Residue replacements in a minibinder against an ArsR family regulator

The target is a bacterial transcriptional regulator of the ArsR family.

Target sequence: MANVKRTPQREDLVCEVFCVHGEEVERARSSMLTDDVFEEMSGFYKLFSDRTRLKILWALRNGPLCVCDLCAVVGMSQPAVSQQLQKLRNGRIVKSRREGKVVYYSLDDEHIEAALDMAMEHVEEGER

Starting binder sequence: SRYDQRAFDAYFDAALDLLAEVEKTTDPDRKDVLYRRALDNLDRAVPYADEPGKDLIRVLLRYVRQQDPGFAPDADRIEAKLN

Modelled complex:
Amino acid sequence: MANVKRTPQREDLVCEVFCVHGEEVERARSSMLTDDVFEEMSGFYKLFSDRTRLKILWALRNGPLCVCDLCAVVGMSQPAVSQQLQKLRNGRIVKSRREGKVVYYSLDDEHIEAALDMAMEHVEEGER
Amino acid sequence: SRYDQRAFDAYFDAALDLLAEVEKTTDPDRKDVLYRRALDNLDRAVPYADEPGKDLIRVLLRYVRQQDPGFAPDADRIEAKLN
């Protein structure tokens, strides 16, 4: 076996983990939200992080739908759609209104539509 | 309240699971048992339902009437409690 000369190991060029930039850290800290707000924001986004729920919400963008029509649009059974509507209603993402014997669902407010639109625009940009 | 919401969800989820099982069931006697149990759970959810929860119950009562008209009287009794 040939003799192998060991080269000196290079010194690491990176700082240790506690080498932080004080001004940048303090600026970031001054803009932090409370933990309660972050928990609420996390719950909001979790309701959008499901393909089935996104389909339901997208169907509702153009106005209220009764549950039967919603099922037809998304291709799901009524128990399956009702399960998703329960989660969305508990998170205040959708609202319902009864007209006679028919229950209609719609997006709770304009922020829900805006969130859907921003996500779609971001995905469309990635296609470029 | 949070207690009401948790109780509503427990009964409503149980009803949904039973109705999903009906979709997998071909024996009509077993289907009748599953529908009865689903309606019992919806009935038990009523005291805990806020107005949006009542709408969720109404949707499932209409579904049950459409799938099995023999349960329309039971669905009507539950719906009367929502009004």

All structures and binding effects described here are computed predictions, not measurements.

1. The starting binder is the first template, and with p.Tyr63Asn it is predicted to bind far worse. Binder Tyr63, on helix 3, rests against target Gln78 and Pro79, whereas the asparagine design has no reliable placement on the target. A short polar amide probably cannot supply the broad surface that an aromatic ring offers a proline.

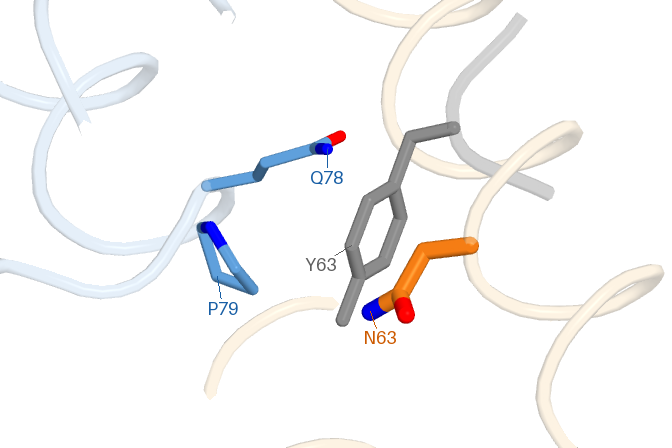
The p.Tyr63Asn site, with the old side chain in gray, the new one in orange, and target Gln78 and Pro79 in blue. Each close-up shows one of several predicted models, with close polar atoms joined by dashes; only those that persist from model to model count as bonds in the text.

2. With p.Asp55His, computed binding goes down sharply. In the template, Asp55 of helix 3 hydrogen-bonds to target Ser96 and lies against both Ser96 and Val103. Histidine changes shape and charge together, and the resulting complex is too uncertain to show which matters.

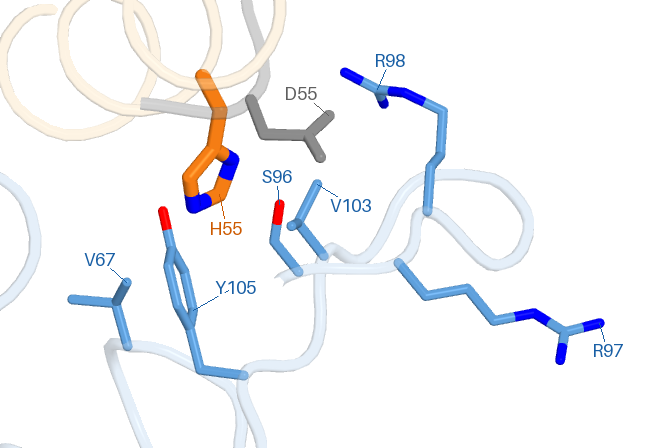
The p.Asp55His replacement beside target Ser96, Arg98 and Val103.

3. The p.Asp9Gln design underperforms the template in silico. Binder Asp9, on helix 1, hydrogen-bonds to target Gln86 and Asn90. Glutamine gives no dependable model of the complex, but a short carboxylate may fit these two amides better than a longer, neutral side chain.

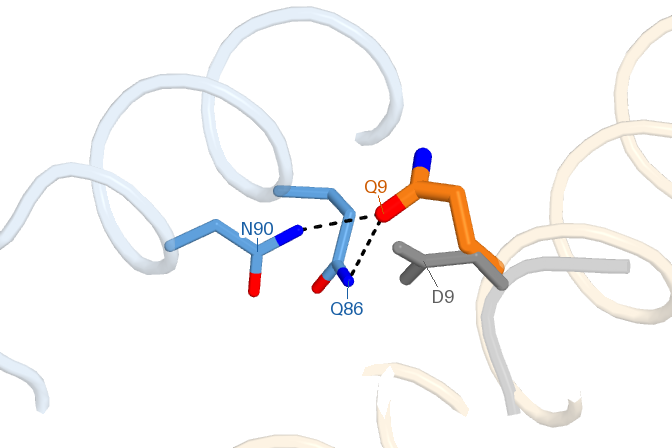
Target Gln86 and Asn90 around p.Asp9Gln.

4. Predicted affinity decreases with p.Asp50Glu. The binder's Asp50 sits in a loop and forms a salt bridge with target Arg89. Glutamate keeps the charge, yet the binding arrangement becomes uncertain, suggesting that the carboxylate's reach or the loop's shape also matters.

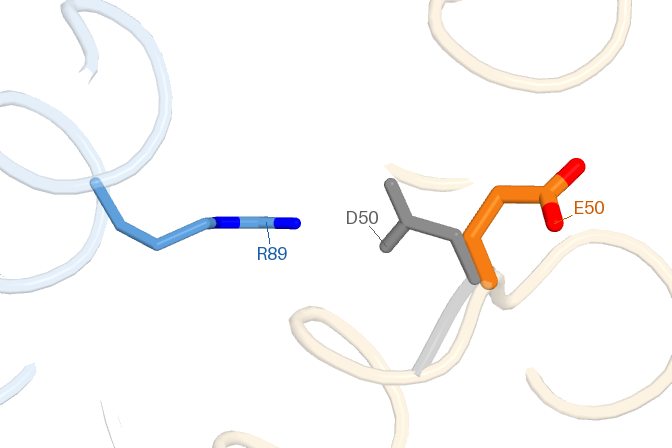
The p.Asp50Glu replacement with target Arg89.

5. The replacement p.Leu56Asn is predicted to be strongly deleterious. Leu56, on binder helix 3, nestles against target Leu85 and Gln86; with asparagine, no convincing complex emerges. The likely cost is putting a polar amide where a hydrophobic side chain shuts out water.

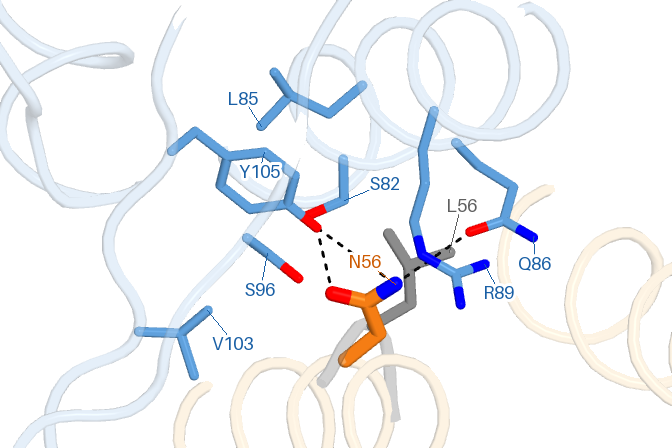
The p.Leu56Asn site among target Ser82, Leu85, Gln86 and Tyr105.

6. A design carrying p.Asp55Pro is predicted to bind far worse. It cannot be positioned with any certainty, unlike the template, where Asp55 meets target Ser96 and Val103. Proline lacks a backbone amide hydrogen and may distort helix 3, so this result need not reflect a requirement for aspartate.

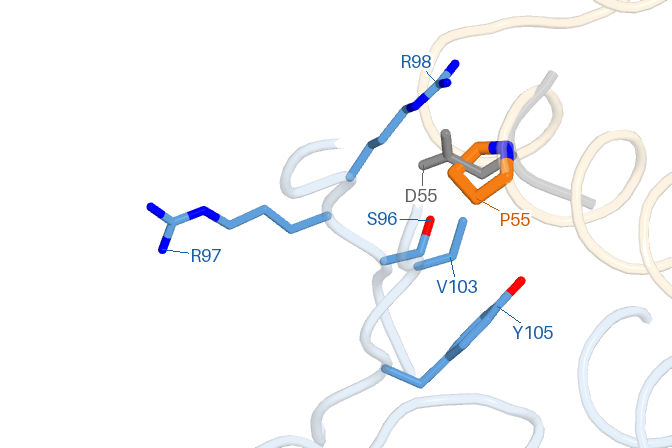
Target Ser96, Arg98 and Val103 near p.Asp55Pro.

7. Computed binding is essentially unchanged by p.Phe8Asp. Phe8 of binder helix 1 only grazes target Gln86 and Arg89, and aspartate just brushes Arg89, while binder Arg6 comes close to that same positive residue. The ring seems to contribute little in this template, which keeps Phe8.

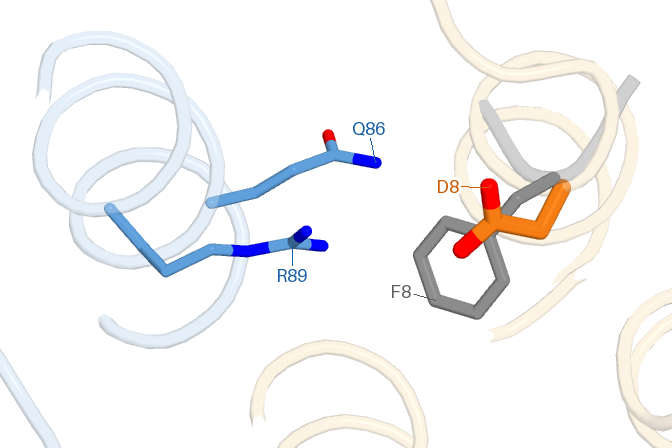
The p.Phe8Asp replacement with target Gln86 and Arg89.

8. With p.Arg62Asn, predicted affinity increases, and this design becomes the template. At this helix 3 position, both residues hydrogen-bond to the backbone of target Lys101; elsewhere, binder Glu23 gains contact with target Pro79. Asparagine may make the same bond with less flexibility to lose, while removing a positive charge near a basic stretch of the target.

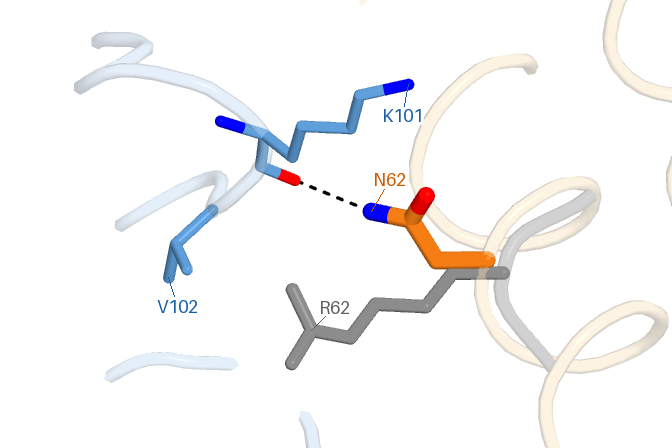
The p.Arg62Asn site beside target Lys101 and Val102.

9. The p.Leu16Ala design outperforms the template in silico and takes its place. Like leucine, alanine on helix 1 touches target Pro79 and Gln83. New packing joins binder Gln5, Asp9 and Phe12 to target Asn90, Gln86 and Ser82, respectively, although binder Asp13 loses its hydrogen bond to target Gln86 and binder Glu23 leaves target Pro79. The smaller side chain plausibly lets the helix settle more snugly.

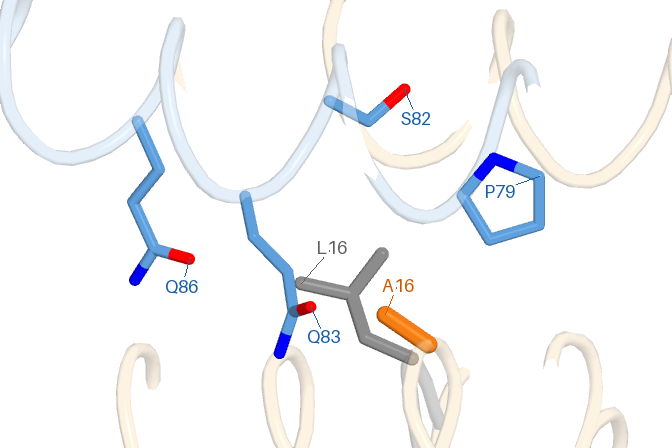
Target Pro79, Ser82, Gln83 and Gln86 around p.Leu16Ala.

10. The replacement p.Asp55Tyr is predicted to be neutral and is not kept. Tyrosine gives up the bond to target Ser96 and lies against target Val102 and Val103. Binder Arg58 moves away from the like-charged target Arg98, which forms a salt bridge with binder Glu51. Such shifts may compensate, so aspartate is dispensable in this template, though the contacts do not explain why histidine fares so differently.

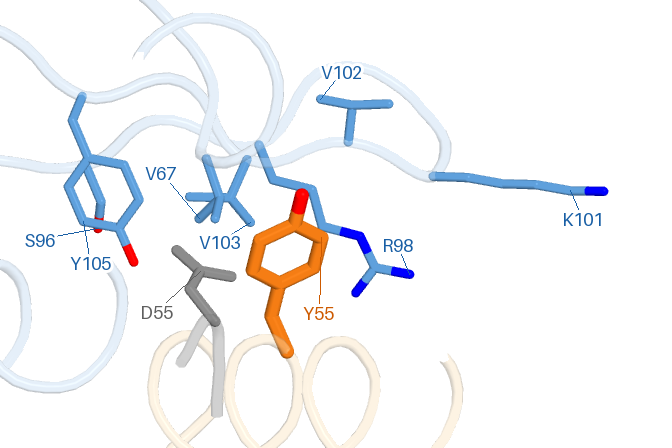
The p.Asp55Tyr site among target Ser96, Arg98, Val102 and Val103.

11. Predicted affinity holds steady with p.Asp4Glu, and the template stands. Neither acid at this helix 1 position makes a lasting contact with the target, which probably explains the indifference. Binder Phe8 gains contact with target Gln86, without evident benefit.

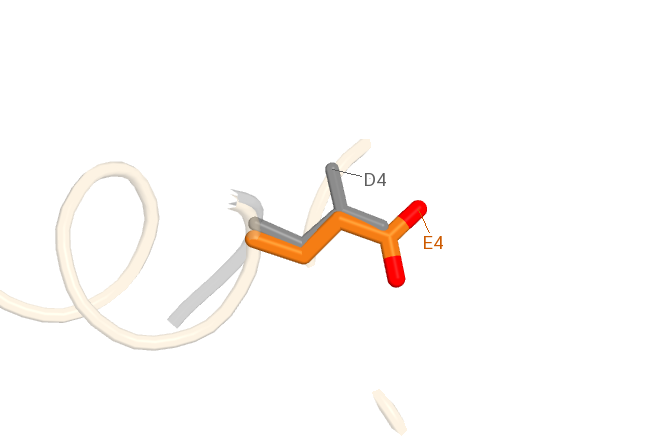
The p.Asp4Glu site, with no target residue near enough to draw.

12. With p.Gly53Trp, computed binding goes down. Gly53 of binder helix 3 scarcely reaches target Arg89, whereas tryptophan leans on it and hydrogen-bonds to target Asn90. Meanwhile, binder Asp9 loses its packing against target Gln86. Accommodating the bulky indole may cost more than its new contacts return.

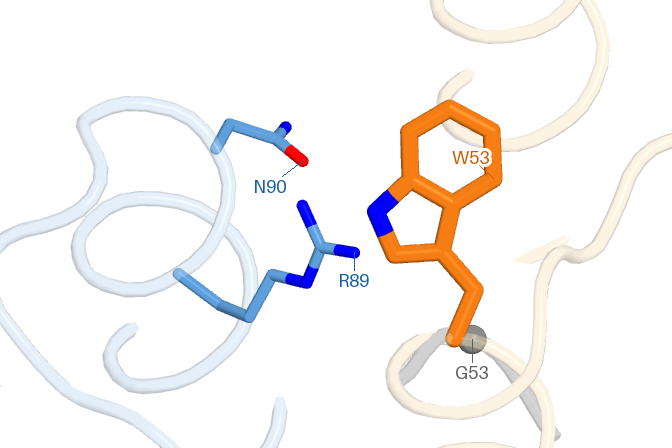
The p.Gly53Trp replacement beside target Arg89 and Asn90.

13. The p.Val59Phe design roughly matches the template in silico and is not carried forward. On helix 3, valine touches target Val67 and Val103, while phenylalanine reaches target Val67, Cys68 and Gln78. Binder Phe8, Leu56 and Leu60 gain packing, but binder Asp9 and Arg58 lose some, and Asp55 loses its bond to target Ser96. The gains and losses appear to cancel.

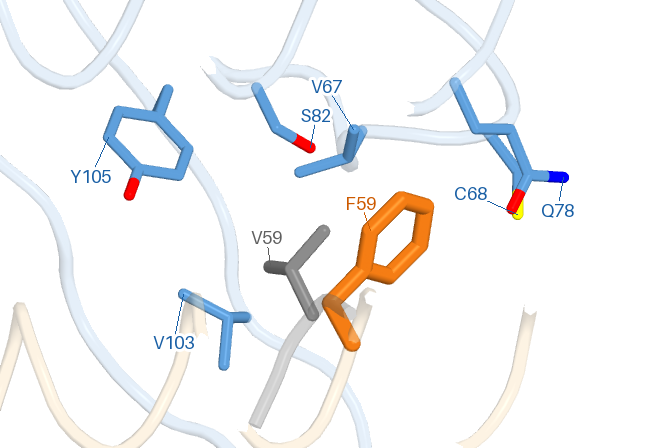
Target Val67, Cys68, Gln78 and Val103 around p.Val59Phe.

14. Predicted affinity decreases steeply with p.Ala16Lys. The template's Ala16 fits against target Pro79 and Gln83, but lysine yields no trustworthy complex. Taken with the leucine comparison, this suggests a tight spot with little room for a long side chain, particularly a charged one.

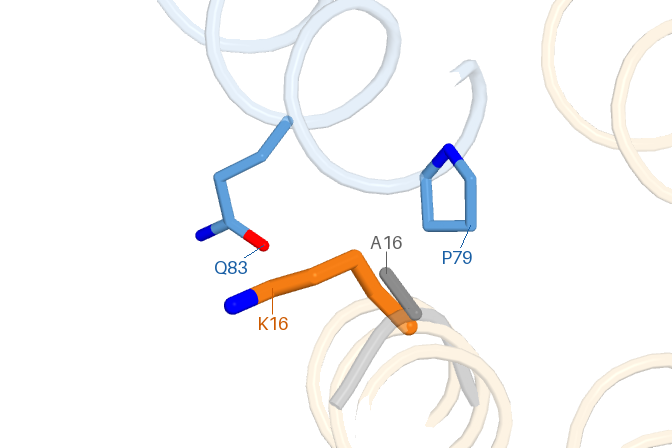
The p.Ala16Lys replacement with target Pro79 and Gln83.

15. A design with p.Phe12Tyr is predicted to bind about as well as the template, which retains Phe12. Either ring on helix 1 lies against target Ser82 and Gln86, although with tyrosine binder Asp9 loses its packing against Gln86. The added hydroxyl seems tolerated but finds no hydrogen-bond partner on the target.

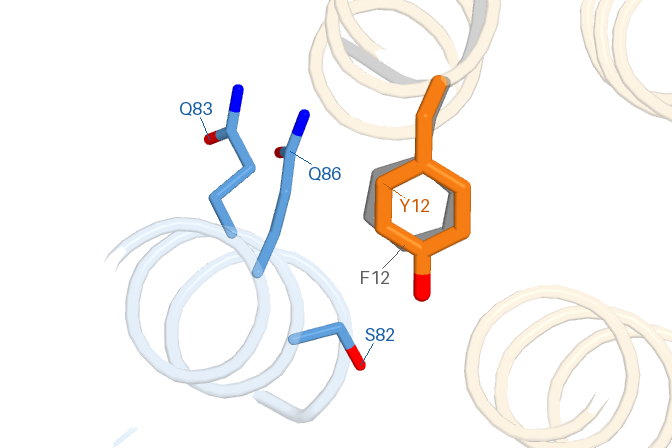
The p.Phe12Tyr site beside target Ser82, Gln83 and Gln86.

16. The replacement p.Ile78Val leaves computed binding about where it was and is not adopted. This binder position lies on helix 4, where neither residue steadily engages the target. Trimming one carbon there presumably leaves the binding face undisturbed.

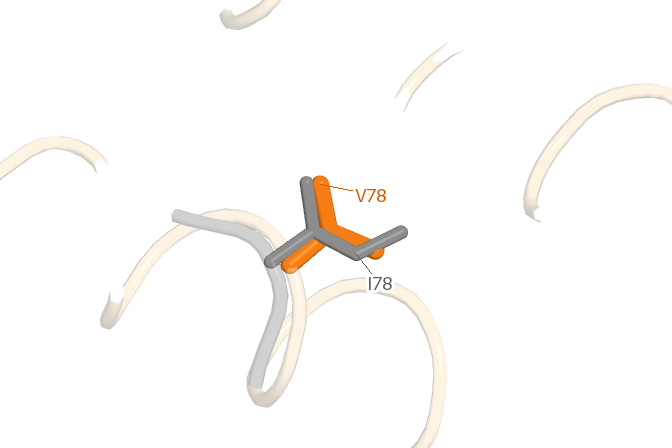
The p.Ile78Val site, with no target residue within drawing range.

17. With p.Ala20Met, computed binding goes up, giving a new template. Alanine on helix 1 only skims target Pro79, while methionine packs against target Ala80. Binder Phe8 and Leu56 gain contact with target Gln86 and Ser82, respectively, and binder Asp13 gains a backbone hydrogen bond to target Gln83. The longer hydrophobic side chain may extend the interface enough to outweigh some lost packing at binder Asp9 and Val59 and the lost bond from binder Asp55 to target Ser96.

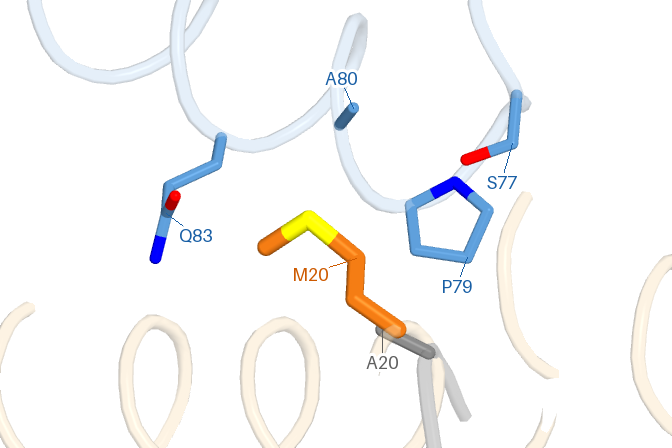
Target Ser77, Pro79, Ala80 and Gln83 around p.Ala20Met.

18. The effect of p.Glu23Thr is predicted to be neutral, so the template keeps Glu23. This helix 1 glutamate hydrogen-bonds to Ser77 in a target loop, whereas threonine makes no persistent contact. The bond probably adds little, as is common when water can satisfy the same groups.

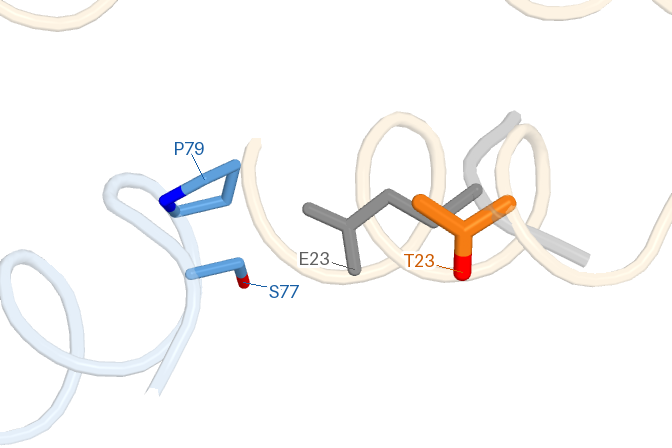
The p.Glu23Thr replacement near target Ser77 and Pro79.

The best overall is design 17, which combines p.Arg62Asn, p.Leu16Ala and p.Ala20Met. It is predicted to bind far better than the starting binder, and its interface is modelled with confidence.

Final binder sequence: SRYDQRAFDAYFDAAADLLMEVEKTTDPDRKDVLYRRALDNLDRAVPYADEPGKDLIRVLLNYVRQQDPGFAPDADRIEAKLN

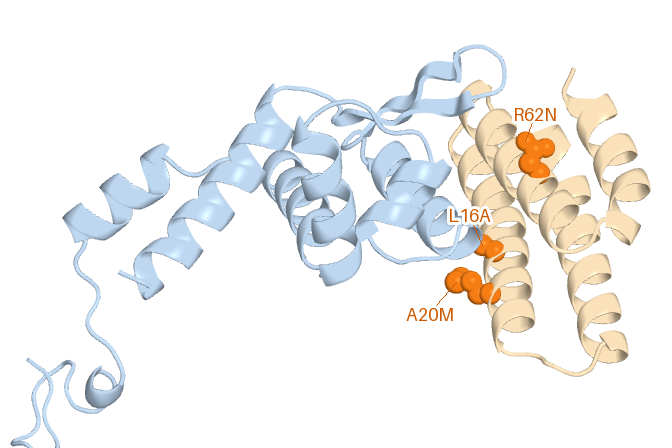
The whole final complex, with the target in pale blue, the binder in pale orange and the replaced side chains as orange spheres.

The predictions favor a binder whose helices 1 and 3 cover the target's helical surface from Gln78 to Asn90, with helix 3 also reaching the neighboring strands. On binder helix 1, they favor a short acid at position 9 for target Gln86 and Asn90, a small residue at 16 against target Pro79 and Gln83, and methionine at 20 for target Ala80. Phenylalanine and tyrosine both serve at 12.

Further along the binder, they favor aspartate at 50 for target Arg89, hydrophobic leucine at 56, and an aromatic ring at 63 against target Gln78 and Pro79. Asparagine is preferred to arginine at 62, although its bond to target Lys101 is not among the final contacts. Binder Asp55 ends up in a salt bridge with target Arg98, though an earlier template accepts tyrosine there. Binder positions 4, 8, 23, 59 and 78 tolerate the replacements tried.

The predictions argue against lengthening the binder's side chains at 9 and 50, and against lysine at 16, tryptophan at 53, histidine or proline at 55, and asparagine at 56 or 63. Overall, they appear to reward a close fit of both helices more than extra contacts from any one bulky side chain.